# Side-chain chemistry at the interface of a minibinder and a RelE/ParE toxin

A site made of an exposed strand edge and neighbouring helices poses a mixed chemical problem. The strand offers backbone hydrogen bonds, while the helices present hydrophobic side chains among charged ones, so a partner must bury the former without stranding the latter. The site examined here belongs to a type II toxin-antitoxin system RelE/ParE family toxin from Citromicrobium, and its partner was a 70-residue minibinder. Every structure and outcome described was computed, and none was measured.

Target sequence: MTDLVISEAARADLREIVDYIARDNPERAETFLDELLARITAVAEHPQAYPVRTDWPVPVRAAVHRRYLIVFREQEQRVEIARVLHSARDIPAILRDQ

Starting binder sequence: KIKLILEEYFGEDEELDYSDGLIYIKLAKRLGIEIVEIDGDIYLVLENENGNEVYFKVPDKAKEIVKKLQ

In the starting model, the binder's first strand paired with target T2 and L4, and its first helix lay across the target helices. Each trial applied replacements to the running best, initially this design.

## The binder helix and its flanks

Trial 1 made D17E+I23N. Binder D17, in a loop, had no stable target contact, whereas I23, in the helix, rested against target L14 and L33. Introduced into the binder, the pair severely compromised predicted affinity, and no reliable bound arrangement emerged. A polar amide on a hydrophobic patch was the likeliest cause, although I23N was not tested alone.

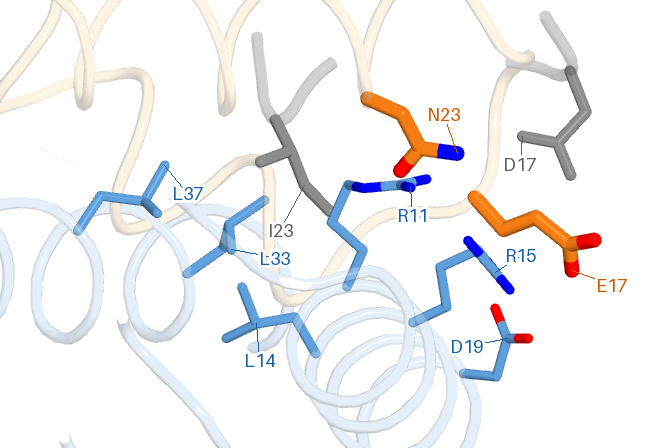
I23N+D17E overlaid on the earlier pose near target L14, R15 and L33, with old side chains gray, new ones orange and target residues blue. These views use one predicted model apiece and draw its polar contacts as dashes; the text counts only contacts that most of the models share.

Trial 2 made R30K+E49K. Binder R30, in the helix, lay against target L37, A38 and T41 and hydrogen-bonded to the D34 backbone, while binder loop residue E49 formed a salt bridge with target R78. Predicted binding roughly held, and the starting design was kept. K30 covered the same surface without the hydrogen bond, K49 had no lasting partner, and binder E8 gained a salt bridge to target R11. The lost interactions were probably minor or compensated.

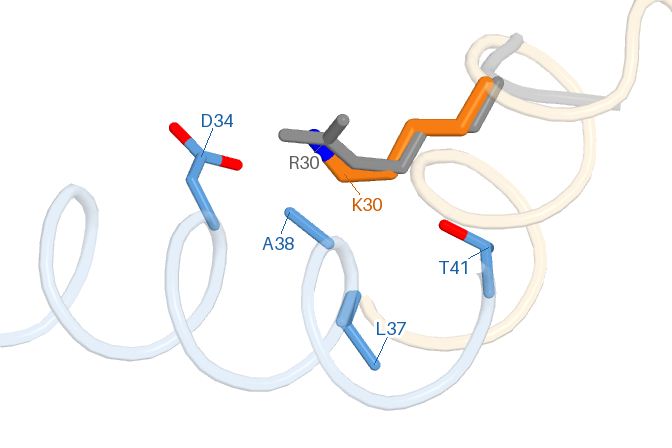
R30K beside target D34, L37, A38 and T41.

Trial 3 made K1M+K3R+R30H. Binder K1 shared backbone hydrogen bonding with target T2, as did K3 with target T2 and L4 while touching target M1; binder R30 lay as before. The variant's computed affinity increased, and it became the running best. Strand pairing persisted, binder M1 met target M1, and R3 added a salt bridge to target D3. H30 still touched target L37, A38 and T41 but lacked the hydrogen bond. Side chains reinforcing the paired strands plausibly helped, though no single replacement could be credited.

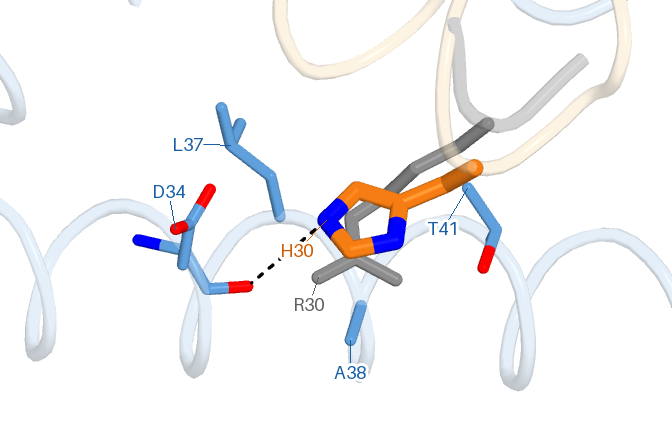
R30H beside target D34, L37, A38 and T41.

Trial 4 made E7D+D20E+L22V. Binder loop residue E7 touched target V5 and sat near the like charge of target E80; in the helix, D20 formed a salt bridge with target R11 and L22 touched target L33. Applied to this binder, the set was predicted to be highly detrimental, and the complex could not be modelled with confidence. Valine, shorter and less suited to helices than leucine, may have contributed, but the effects were not separable.

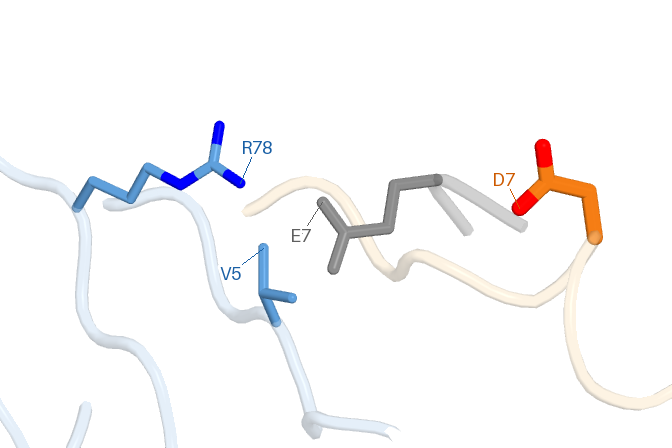
E7D overlaid on the earlier pose near target V5 and R78.

Trial 5 made K26P+E49K. Binder K26 formed salt bridges with target E30 and D34 and lay along L33 and L37, while binder E49 now only grazed target R78. With these replacements, the binder likely ranked far below the running best, and its placement became uncertain. Since E49K had been tolerated in trial 2, proline was the stronger suspect: it removes both the charge and a backbone hydrogen-bond donor within the helix.

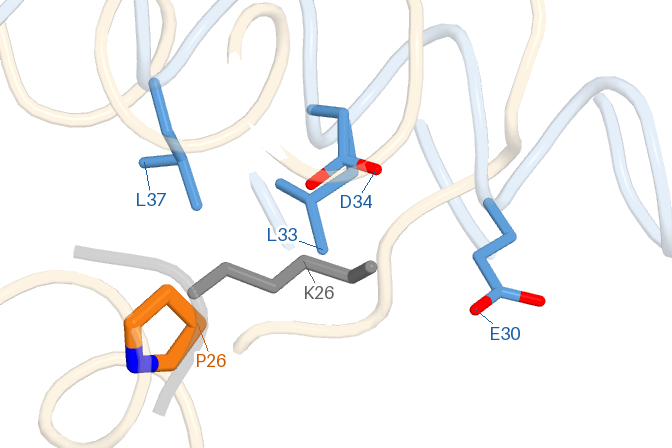
K26P overlaid on the earlier pose near target E30, L33, D34 and L37.

Trial 6 made R3K+Y24Q+L27Y. Binder R3 bridged to target D3, Y24 leaned on and hydrogen-bonded to target R11, and L27 sat against target I6 and L37. Grafting the set onto the running best greatly loosened its modelled grip, leaving no dependable complex. Lysine had paired normally at position 3 in the starting design, so the lost ring at 24 or crowding at 27 seemed more probable causes.

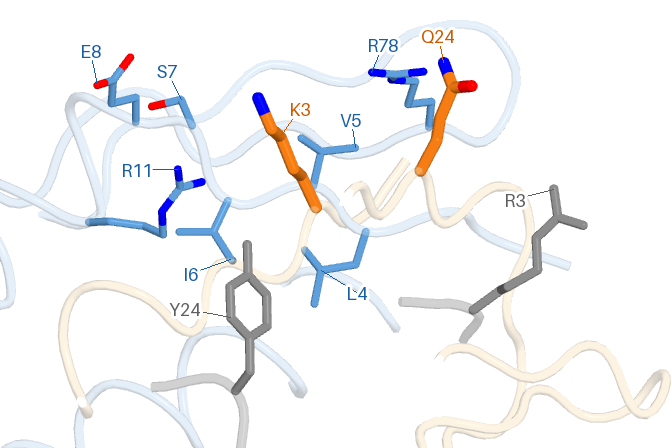
R3K+Y24Q overlaid on the earlier pose near target L4, I6 and R11.

## Around the target arginines

Trial 7 made D17T+L46Q. Neither binder D17, in the loop before the helix, nor L46, in the third strand, had a persistent target contact. Introduced together, the replacements improved predicted affinity and were carried forward. T17 just brushed target R15, and Q46 had no target partner. Elsewhere, binder I5 gained contact with target L4, E7 no longer lay near target E80, and I23 lost target L37. These small shifts did not clearly explain the gain.

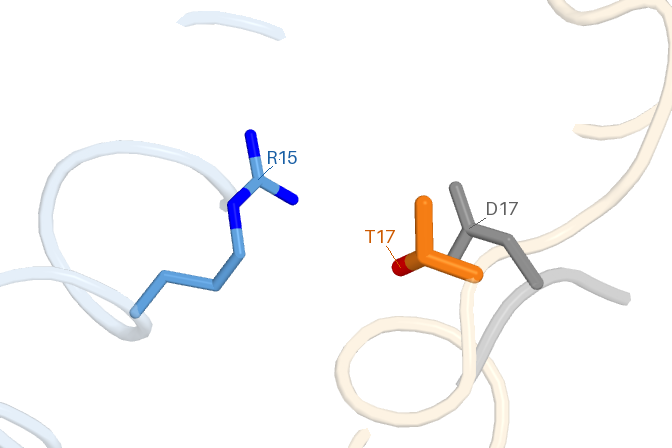
D17T beside target R15.

Trial 8 made D20E+G21Y near the start of the helix. In the running best, binder D20 formed salt bridges with target R11 and R15, while G21 had no regular partner. Predicted binding improved, and this variant became the running best. E20 both lay against target R11 and paired with its charge; Y21 made no steady contact. Glutamate's reach may have suited that arginine, and replacing glycine may have steadied the helix. The result also suggested that D20E alone had not caused the loss in trial 4.

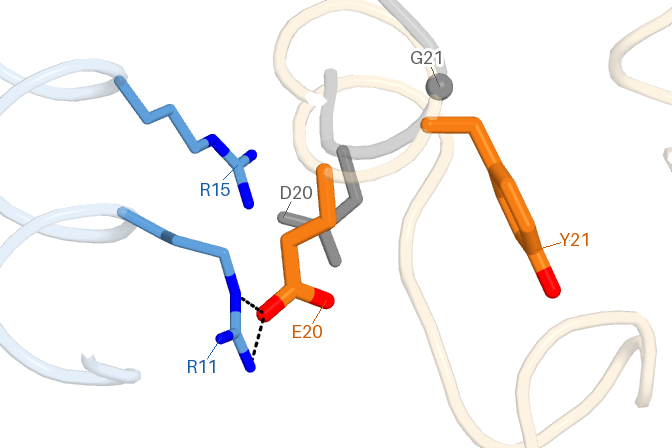
D20E+G21Y beside target R11 and R15.

Trial 9 made L16Q+E20D. Binder loop residue L16 skimmed target R11, the salt-bridge partner of binder E20. The variant's computed affinity decreased sharply relative to the running best. Q16 still skimmed target R11, but D20 bridged to target R15 instead. Binder I23 also lost target R11, although binder Y9 gained contacts with it and with target I6. As Y21 remained, the loss pointed to side-chain length at position 20, though L16Q may have shared responsibility.

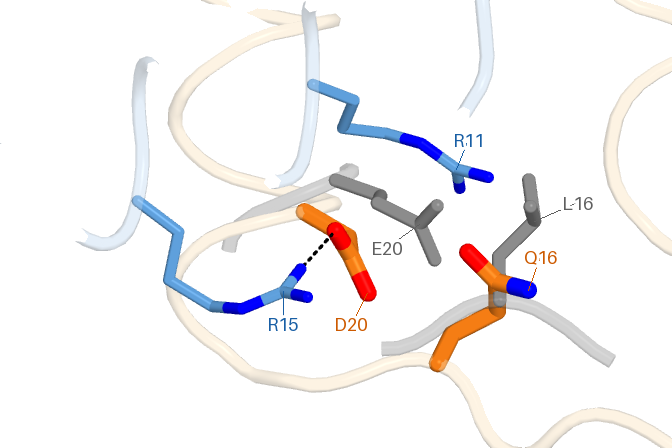
E20D+L16Q beside target R11 and R15.

## The paired strands and the adjoining helix face

Trial 10 made R3H+I23V. Binder R3 bridged to target D3, and I23 now contacted target R11 and L14. The pair was predicted to be detrimental to binding. H3 preserved the backbone pairing but offered target D3 a hydrogen bond in place of the salt bridge, and V23 reached only target L14. Weaker charge pairing and reduced hydrophobic cover could each have mattered.

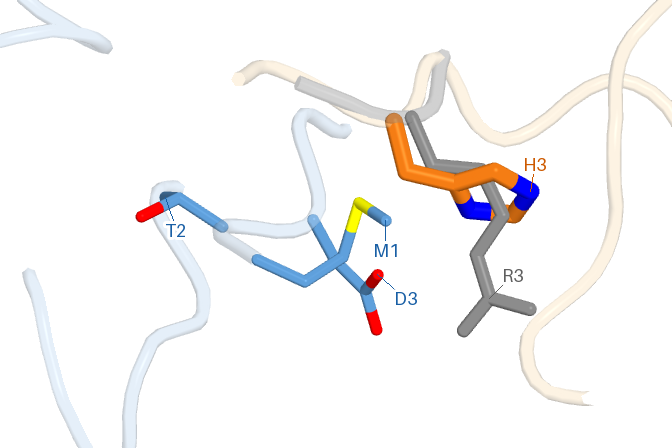
R3H beside target M1, T2 and D3.

Trial 11 made R3Q+E20Q, at the binder residues that formed salt bridges with target D3 and R11, respectively. With both replacements, the binder likely ranked far below the running best. Q3 kept the backbone pairing without the salt bridge, Q20 scarcely reached target R11, and binder I23 lost that arginine too. Because glutamine is nearly the size of glutamate, the result suggested that length could not substitute for charge, although neither position was isolated.

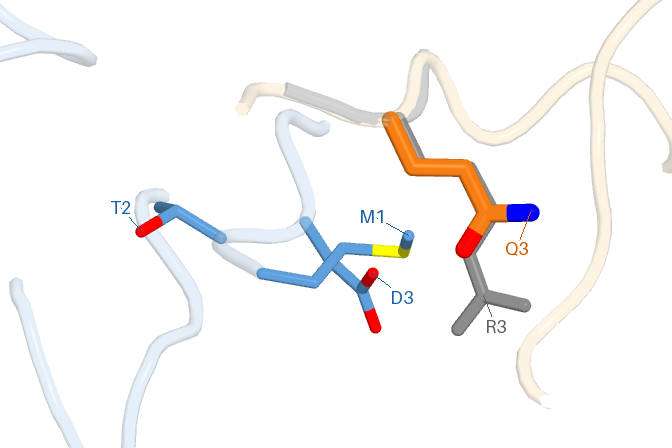
R3Q beside target M1, T2 and D3.

Trial 12 made Y24E+K68N. Binder Y24 lay against target R11 and hydrogen-bonded to it, while K68, in the second helix, bridged to target E30. Grafting the pair onto the running best greatly weakened its predicted hold. E24 made only glancing contact with target I6 and R11, N68 had no partner, and binder L27 lost target L37. An opposite charge apparently could not replace tyrosine's broad surface beside the arginine, though the missing K68 bridge may also have counted.

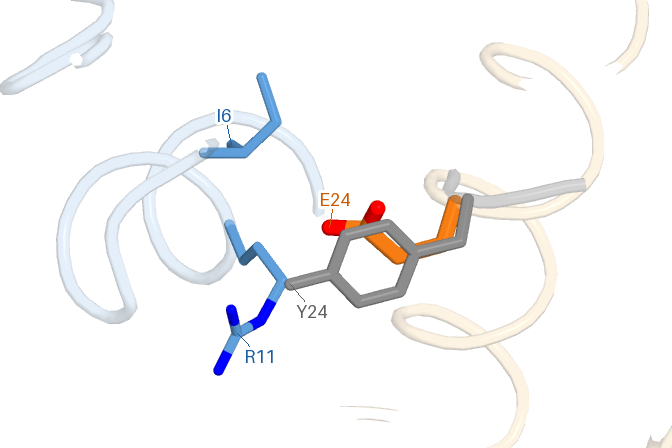
Y24E beside target I6 and R11.

Trial 13 made I2Y+L4S in the first strand. Binder I2 nestled among target L4, A44 and E45, and binder L4 touched target L4. Introduced into the binder, the pair severely compromised modelled affinity. Y2 merely grazed target D3, S4 lost steady contact, and binder M1 and R3 no longer hydrogen-bonded to target T2. A bulky ring and a small polar residue probably fitted the hydrophobic surface poorly, letting the strand's end peel away.

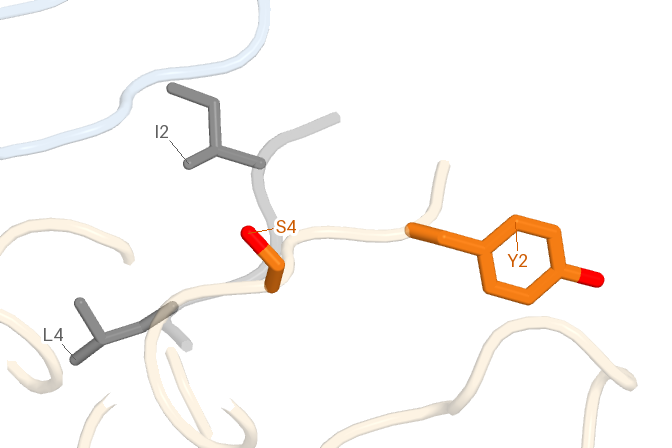
I2Y+L4S, with the old binder overlaid on the new pose and no target residue near enough to be drawn.

## The ends of the helix and the hydrophobic centre

Trial 14 made L16D+E20D+H30K. Binder L16 lightly touched target R11, E20 bridged to it, and H30 rested on target L37 and A38. Predicted binding worsened. D16 had no stable contact, D20 again turned to target R15, and K30 touched target L37 and formed a salt bridge with target D34. That bridge seemingly did not offset the changes around target R11, where positions 16 and 20 had once more changed together.

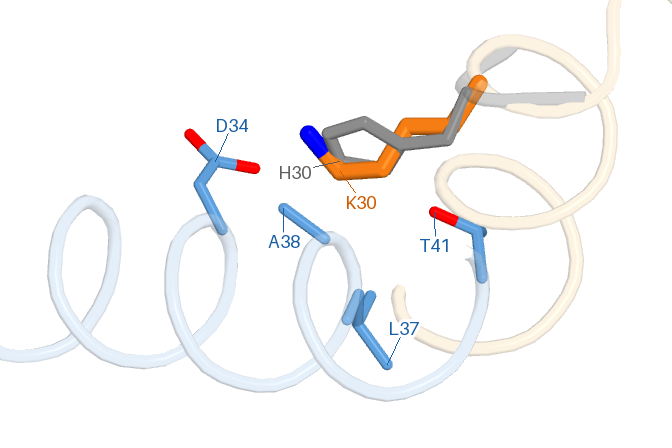
H30K beside target D34, L37, A38 and T41.

Trial 15 made I5L+I23A. Binder I5, just past the first strand, lay over target D3, L4 and V5, and I23 contacted target R11 and L14. The variant's expected affinity fell far below that of the running best. L5 retained backbone bonding to target L4 and contact with D3 and V5. A23 only brushed target L33 and L37, and binder S19 lost target R15. Lost hydrophobic bulk at position 23 was the likelier cause, consistent with the asparagine and valine variants.

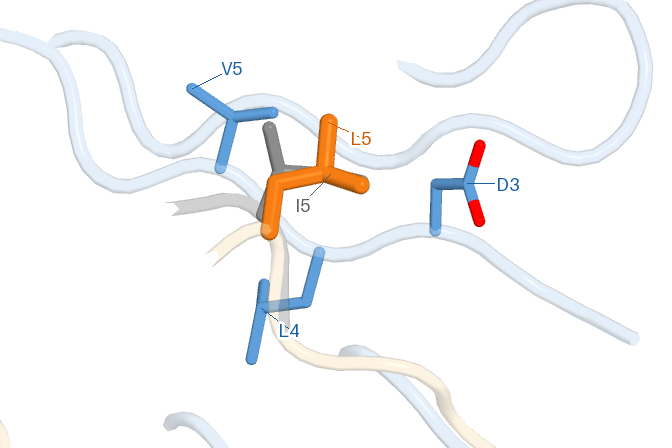
I5L beside target D3, L4 and V5.

Trial 16 made L16D+S19P. Binder L16 had marginal contact with target R11, and S19, early in the helix, touched target R15. Applied to this binder, the pair was predicted to be strongly detrimental. P19 still touched target R15, but neither D16 nor binder I23 contacted target R11. These changes hardly explained so large a loss. Every variant with a polar residue at 16 had fared worse, so leucine may have supported the binder's own loop, though proline could also have shifted the helix.

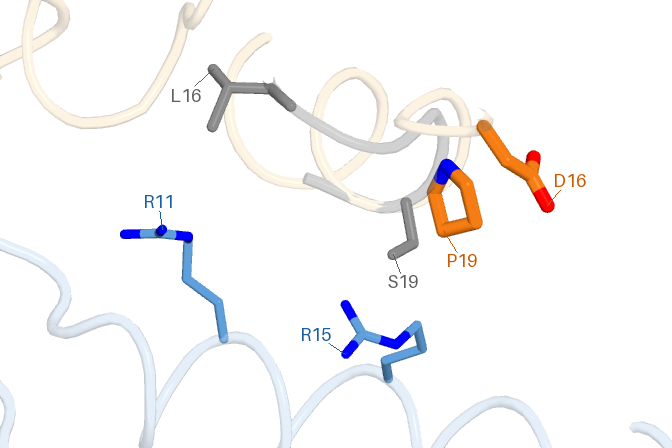
S19P+L16D beside target R11 and R15.

## The interface as a whole

The best design overall came from trial 8. It carried K1M+K3R+D17T+D20E+G21Y+R30H+L46Q and was predicted to bind far better than the starting design, through a confidently modelled interface.

Final binder sequence: MIRLILEEYFGEDEELTYSEYLIYIKLAKHLGIEIVEIDGDIYLVQENENGNEVYFKVPDKAKEIVKKLQ

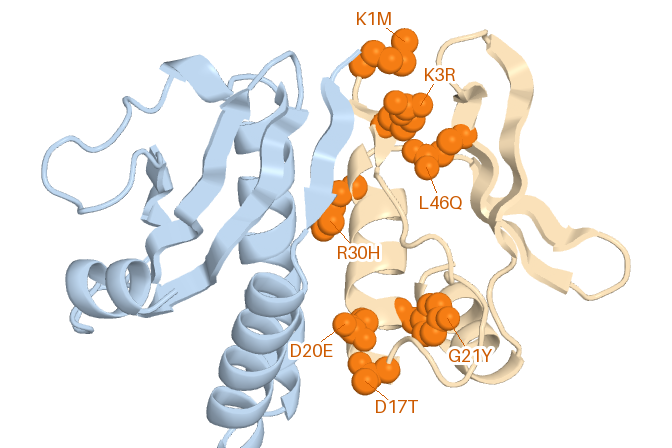
The whole final complex, with the target pale blue, the binder pale orange and side chains that differ from the start as orange spheres.

Along the strand edge, the predictions favored backbone pairing of binder positions 1, 3 and 5 with target T2 and L4, supported by aliphatic side chains at 2, 4 and 5 and an arginine at 3 facing target D3. In the binder helix, they favored surrounding target R11 with glutamate at 20, isoleucine at 23 and tyrosine at 24. Binder leucines at 22, 27 and 31 and histidine at 30 covered the adjoining surface, while lysine at 26 met target E30 and D34, and lysine at 68 met target E30.

The predictions disfavored small or polar residues at binder position 23, polar residues at 16, loss of the ring at 24, and proline in the helix. They also disfavored neutralizing 3 and 20 together, and combining a bulky residue at 2 with a small polar one at 4. Because replacements always came in groups, each positional preference remained an inference.